Mutating a nanobody against ribosomal protein L7

The target is 50S ribosomal protein L7 from the FCB group of bacteria. The site of interest spans two helical stretches and the loop and strand between them, a surface rich in arginine with some exposed hydrophobic side chains.

The target sequence is: MKSRGTPVNQRNDQPSVTGLLGLGVRAGQVRGGAEAVKKSIHGGKSRLVILAGDASEGTKRSFRRLAGSRGVPVLECHTRLELGACLDRAPMAVLSISDRHLASGMLKKASPEGND

The binder is a nanobody, numbered sequentially along its chain, and it starts as: QVQLVESGGGLVQPGGSLRLSCAASGRDFRYDMMNWVRQPPGKGLEWVSGIENPQRTPTYADSVEGRFTIIRDNDKKMVYLQMTSLKTEDTAVYYCARTSPLDPKFKYEGQGTQVTVSS

Computed backbone of the complex, before any changes:
């Protein structure tokens, strides 16, 4: 995670994709909230689902099943507050990334050694 | 190119157990979501379970959760499906399939393995 002048956590036990999320939001490639994400998955437009770490277990299970049934990978990271903030909205449990290259980059950044 | 070979199917009584194996050959599959998908007689393909690499969190269809376990071994290039408490409705051809964010379609590259649960 990169923020303005603030030291970032050097540990790899909490993945951060905030910069890539910012790029995705500016490019219109991020949808947030349960209904929008379900629609994106059903419509075949989702390339990655992000679940907030503090989302309820029921919510996590539900979206992992839906995404999995459509072959869409899931990444659990950040908090509901952080995910909502990236869209300038209230806290939310789930985002969908529609750009395949951003999705691939987020997955690689989340891996301990990278997936190249 | 990756080739996926399924094995471990067979005939088993209800309540029984089986372990399916999926062997990947060729290039690195570590970046892909790996999945089990089944086709019951006279029905379409049904996603059963998946497991992605970065966090290796297994995910299951509602109908198999609690009974099936997906396991991924990247070093051996293997994916397994441990099935317990089998029911007649689990009868199907089981396929191993991969997906990736760059190409999000299920990739079926093997012939599948038949599981028959007969009372």

The structures and binding effects described here may be plausible, but all are computed and none is measured. Each mutation is made in the working design, the best nanobody so far.

Our model suggests that Ser100 to Trp hinders recognition of the target. Neither the starting nanobody nor this mutant can be placed reliably on the target, so no contact explains the cost of the large indole.

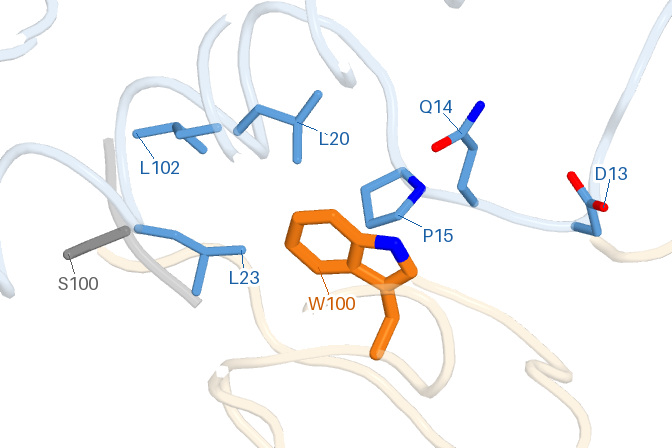
Ser100 to Trp, with the old binder overlaid on the new pose, shows the old side chain in gray, the new in orange and target residues, including Gln14, Pro15 and Leu20, in blue. The close-ups each come from a single predicted structure, whose polar contacts are dashed; the text goes by what most predictions agree on, which may be fewer bonds.

The Gln55 to Tyr mutant is predicted to bind less avidly than the working design. An aromatic ring replaces a flexible amide, and the binding mode stays uncertain.

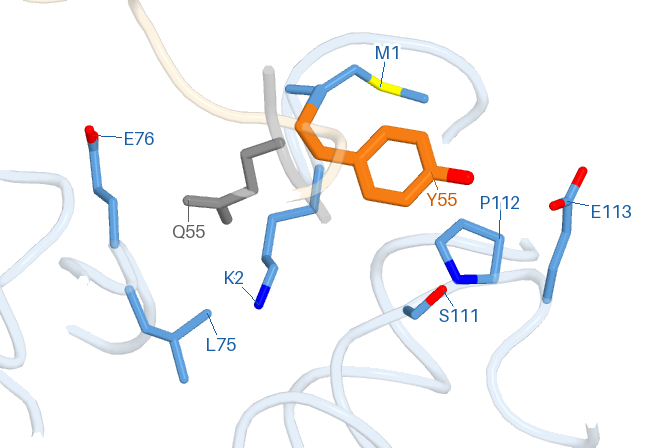
Gln55 to Tyr, with target residues including Leu75, Glu76 and Ser111.

The Pro54 to Met variant looks like a worse binder in the model. Losing proline should loosen the backbone, but there is no dependable complex in which to check that.

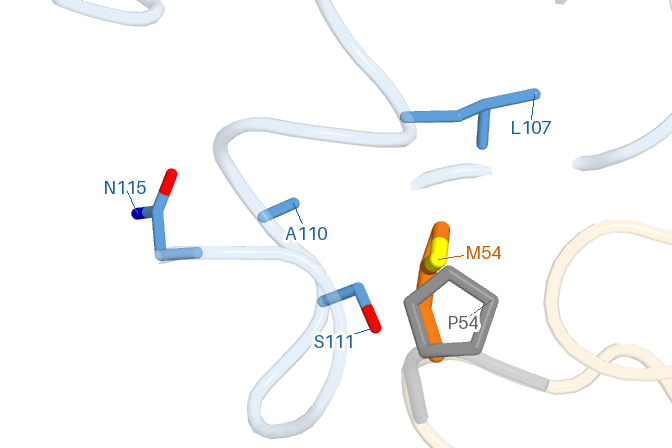
Pro54 to Met, with target Leu107, Ala110, Ser111 and Asn115.

The calculation suggests that Met33 to Thr weakens recognition. The side chain becomes shorter, branched and more polar, and the nanobody's position remains unresolved.

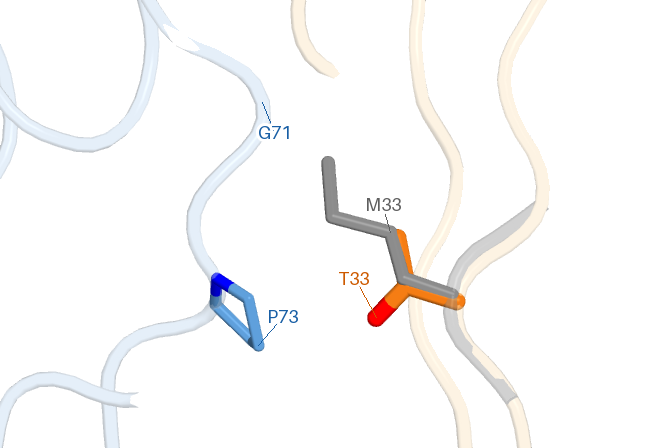
Met33 to Thr, with the old binder overlaid on the new pose beside target Gly71 and Pro73.

The Leu102 to Tyr mutant is expected to bind less tightly than the working design. Exchanging an aliphatic group for a phenol yields no trustworthy interface to interpret.

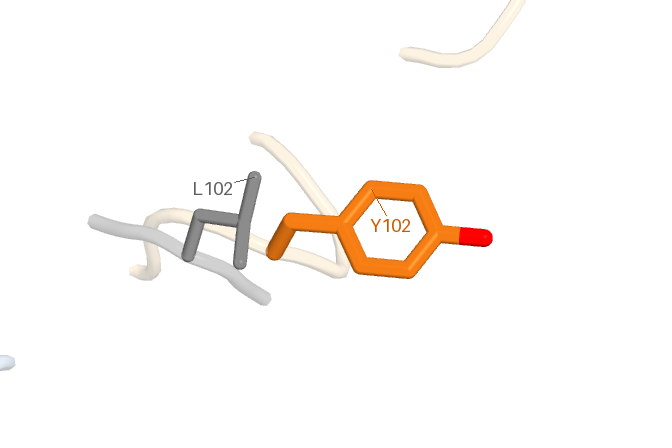
Leu102 to Tyr, with the old binder overlaid on the new pose and no target residue near enough to draw.

The Pro101 to Tyr variant comes out as a poorer predicted binder. It trades a backbone constraint for aromatic bulk without settling on the target. The starting sequence is still the working design.

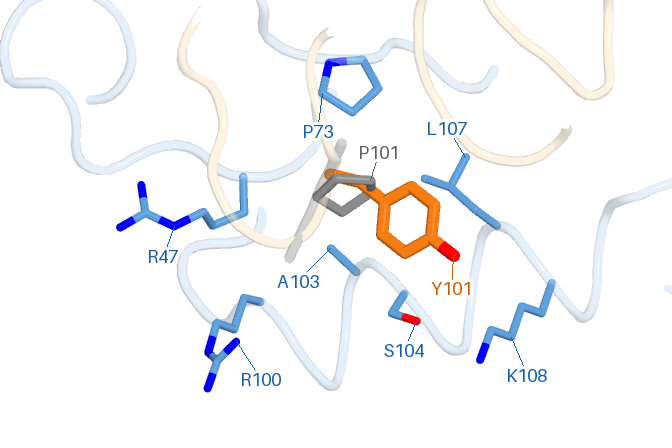
Pro101 to Tyr, with target residues including Arg47, Pro73 and Leu107.

Our model suggests that Asp103 to Asn enhances recognition, and this becomes the working design. The nanobody now adopts a credible pose, yet its Asn103 makes no lasting contact with the target. Removing the charge while keeping the shape may alter the binder's own loop, but the contacts do not explain the gain.

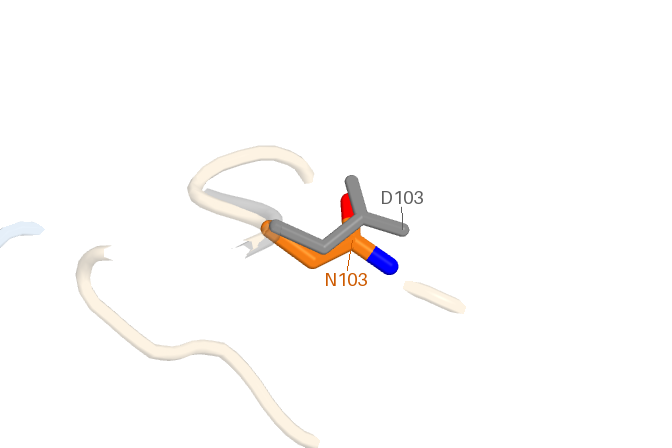
Asp103 to Asn, with no target residue near enough to draw.

The Gln55 to Arg mutant is predicted to bind about as well as the working design. Glutamine lies against target Leu75 and Glu76 and hydrogen bonds to the latter's backbone. Arginine instead forms a salt bridge with that glutamate, but brings its charge close to target Arg64. Elsewhere, binder Pro101 gains contact with target Arg47, while binder Trp47, Pro54 and Asp62 lose interactions with target Gly68, Ser111 and Arg65, respectively. The changes seem to cancel, and glutamine stays.

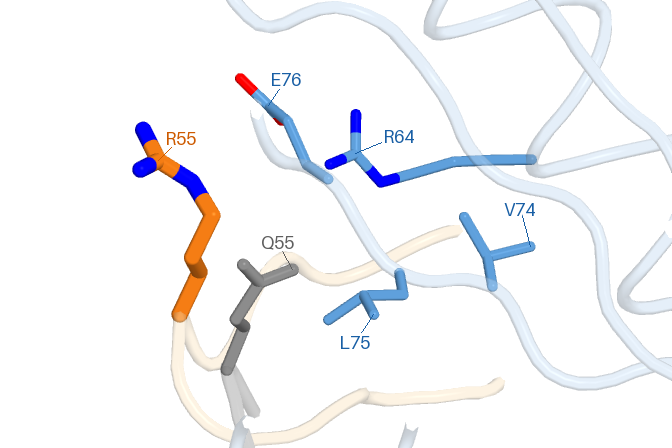
Gln55 to Arg, with target Arg64, Val74, Leu75 and Glu76.

The Phe106 to Gln variant looks like a far worse binder in the model. The phenyl ring rests on target Ser69, Arg70 and Gly71, where a helix ends, and with glutamine the pose becomes uncertain. A flexible amide probably cannot replace that broad, flat surface.

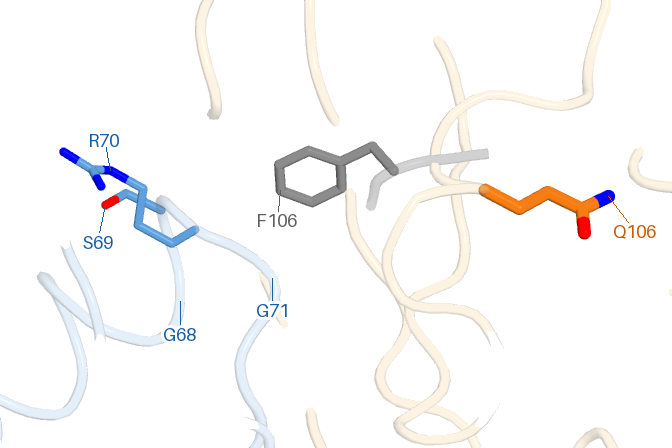
Phe106 to Gln, overlaid on the earlier pose beside target Gly68, Ser69, Arg70 and Gly71.

The calculation suggests that Pro101 to Asp severely hinders recognition. Proline nestles among target Pro73, Arg100, Ala103, Ser104 and Leu107, whereas the mutant has no reliable placement. Despite the nearby arginine, burying a carboxylate in this partly hydrophobic patch is likely to be costly.

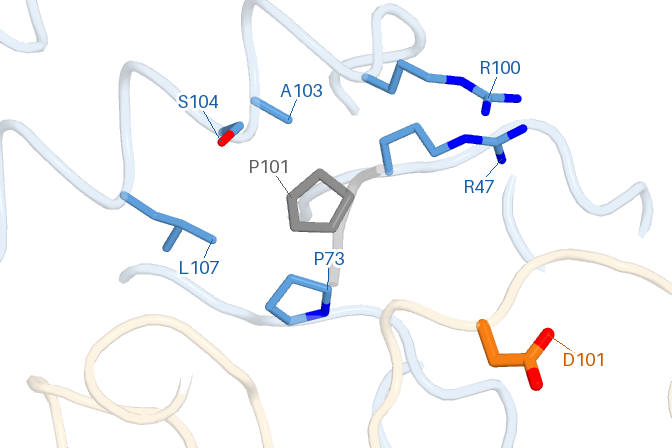
Pro101 to Asp, overlaid on the earlier pose among target residues including Pro73, Ala103 and Leu107.

The double mutant Thr99 to Arg and Phe106 to Tyr is expected to bind far less avidly than the working design. Threonine hydrogen bonds to the backbone of target Gly71, and phenylalanine covers the same turn. With both enlarged, the defined pose disappears. Crowding is plausible, as is repulsion between the new arginine and this basic surface, but neither mutation can be blamed alone.

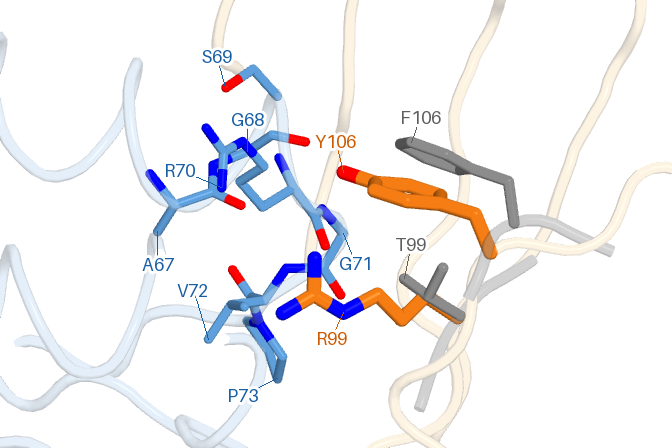
Thr99 to Arg and Phe106 to Tyr, overlaid on the earlier pose beside target Ala67 through Pro73.

The Gln55 to His variant is modelled as a worse binder. The glutamine's contacts with target Leu75 and Glu76 give way to an uncertain pose. Perhaps the stiffer imidazole cannot reproduce the amide's hydrogen bond to that strand.

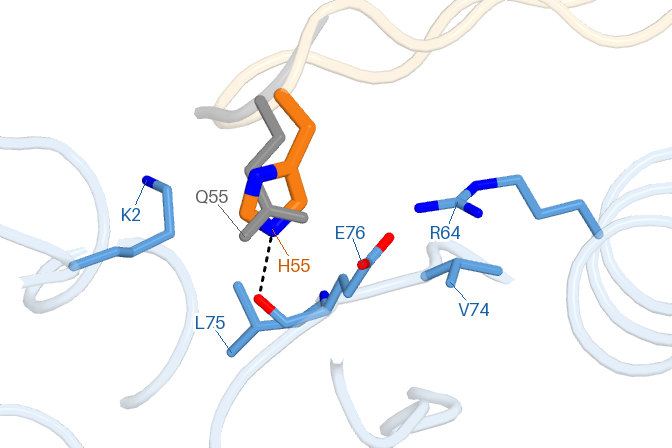
Gln55 to His, with target residues including Val74, Leu75 and Glu76.

Our model suggests that Asn53 to Glu greatly impairs recognition. Asparagine only grazes target Leu107, yet the mutant can no longer be placed with confidence. So slight a contact does not explain the loss, though the binder's loop may tolerate extra length or charge poorly.

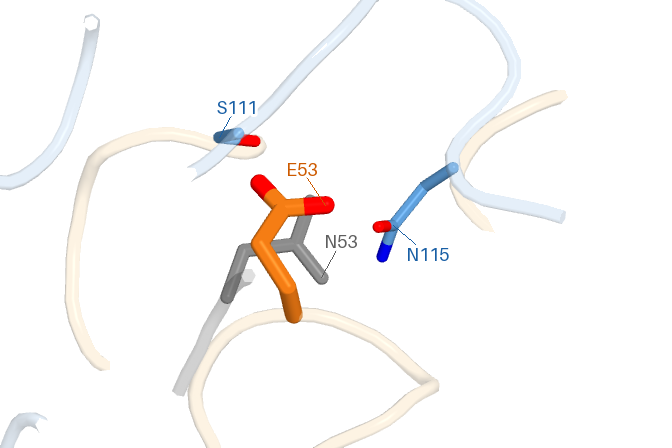
Asn53 to Glu, overlaid on the earlier pose beside target Ser111 and Asn115.

The Thr99 to Ser mutant is predicted to bind more avidly than the working design, and replaces it. Both residues sit against target Gly71 and hydrogen bond to its backbone. Threonine's methyl group thus appears dispensable, although the unchanged contacts do not reveal why removing it helps.

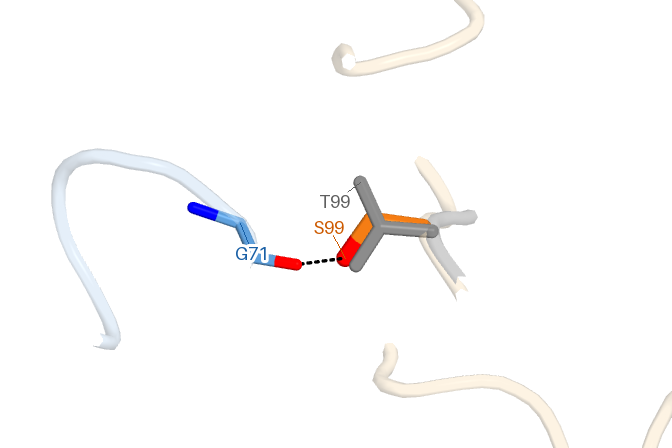
Thr99 to Ser, with target Gly71.

The Pro101 to Trp variant looks like a much poorer binder in the model. In the working design, proline touches target Arg47, Pro73, Ala103, Ser104 and Leu107, and its backbone hydrogen bonds to that arginine. Tryptophan leaves no convincing pose. Since tyrosine and aspartate also lose ground, this position seems to need proline's compact shape and fixed backbone.

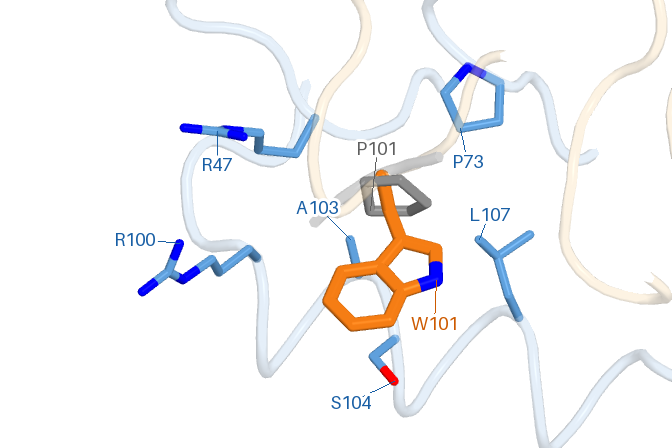
Pro101 to Trp, with target residues including Arg47, Pro73, Ser104 and Leu107.

The calculation suggests that Asn53 to Gly together with Ser100 to Gly greatly enhances recognition, and both are carried forward. The asparagine only brushes target Leu107 and Asp116, and its replacement makes no persistent contact. The serine skims target Gly71, while glycine there lightly touches target Gly71 and Pro73.

The larger changes are elsewhere. Binder Tyr31 now meets target Ser111, and binder Glu52 settles against target Pro73 and hydrogen bonds to the backbone of target Val74, although binder Gln55 loses its packing against target Glu76. Glycine's small size and backbone freedom may let these other residues seat more closely, but the two mutations' contributions cannot be separated.

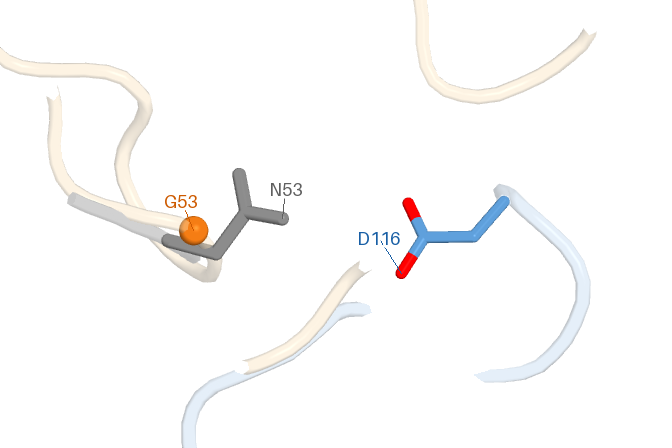
Asn53 to Gly, with target Asp116.

The Pro54 to Tyr mutant is expected to bind less tightly than the working design. Proline lies against target Leu107, Ala110 and Ser111. Tyrosine keeps the leucine but reaches across to target Val74 and Leu75, hydrogen bonding to the valine's backbone. Binder Glu52 loses its own bond there and its packing against target Pro73 and Val74, and forms a salt bridge with target Arg64, while binder Gln55 regains packing against target Glu76. The ring apparently displaces a well-placed neighbour, and the new contacts do not seem to repay that. Proline stays.

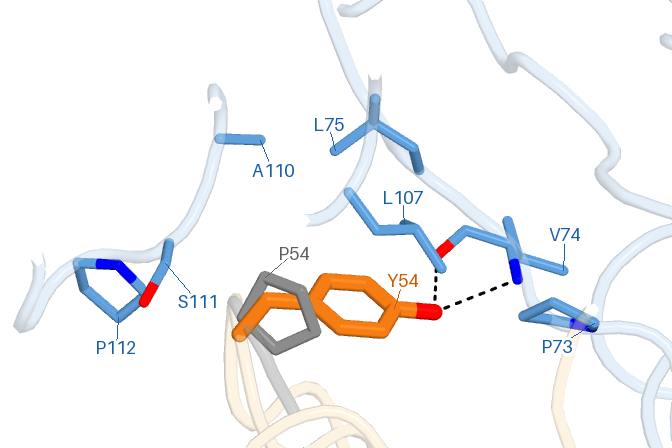
Pro54 to Tyr, with target residues including Val74, Leu75, Leu107 and Ala110.

The variant combining Asn35 to Tyr and Phe106 to Ser is modelled as a far worse binder. The asparagine only just reaches target Gly68, the phenylalanine covers target Ser69 through Gly71, and neither replacement holds a stable contact. Binder Trp47 also loses its hydrogen bond to the backbone of target Gly68, though binder Met33 and Gln55 gain packing against target Gly71 and Glu76, respectively. Loss of the phenyl ring is a likely cause, given the earlier glutamine result, but the new tyrosine may contribute.

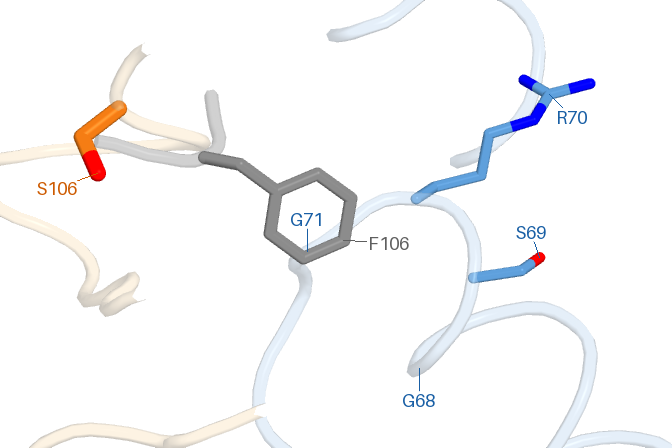
Phe106 to Ser, with target Gly68, Ser69, Arg70 and Gly71.

The best design overall carries Asn53 to Gly, Thr99 to Ser, Ser100 to Gly and Asp103 to Asn. It is predicted to bind far better than the starting nanobody, through a confidently modelled interface.

Its sequence is: QVQLVESGGGLVQPGGSLRLSCAASGRDFRYDMMNWVRQPPGKGLEWVSGIEGPQRTPTYADSVEGRFTIIRDNDKKMVYLQMTSLKTEDTAVYYCARSGPLNPKFKYEGQGTQVTVSS

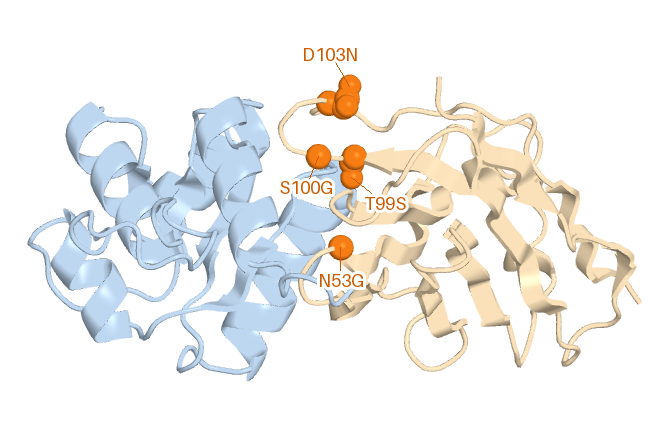
The whole final complex, with the target pale blue, the binder pale orange and the side chains that differ from the start as orange spheres.

The predictions favor a binder that fits closely against the target's exposed backbone. At the turn from target Gly68 to Gly71, that means a phenyl ring at binder position 106, a small serine at 99, a hydrogen bond from binder Trp47 and packing from binder Met33. Along the strand, binder Glu52 and Gln55 hydrogen bond to the backbone of target Val74 and Glu76. A long, flexible polar side chain suits position 55, where arginine does about as well as glutamine and rings do worse.

Against the helix bearing target Leu107, the predictions favor compact prolines at binder positions 54 and 101, flanked by binder Tyr31 and Leu102. Complementary charges complete the modelled interface, although no mutation tests them: binder Asp62 pairs with target Arg65, binder Glu65 with target Arg61 and Arg65, and binder Arg30 with target Asp116.

Binder positions that scarcely touch the target matter too, with glycines favored jointly at 53 and 100 and neutral asparagine at 103. The changes to avoid are added bulk at 54, 100 or 101, loss of the ring at 106, and acidic side chains at 53, 101 or 103, however inviting the target's arginines make them look.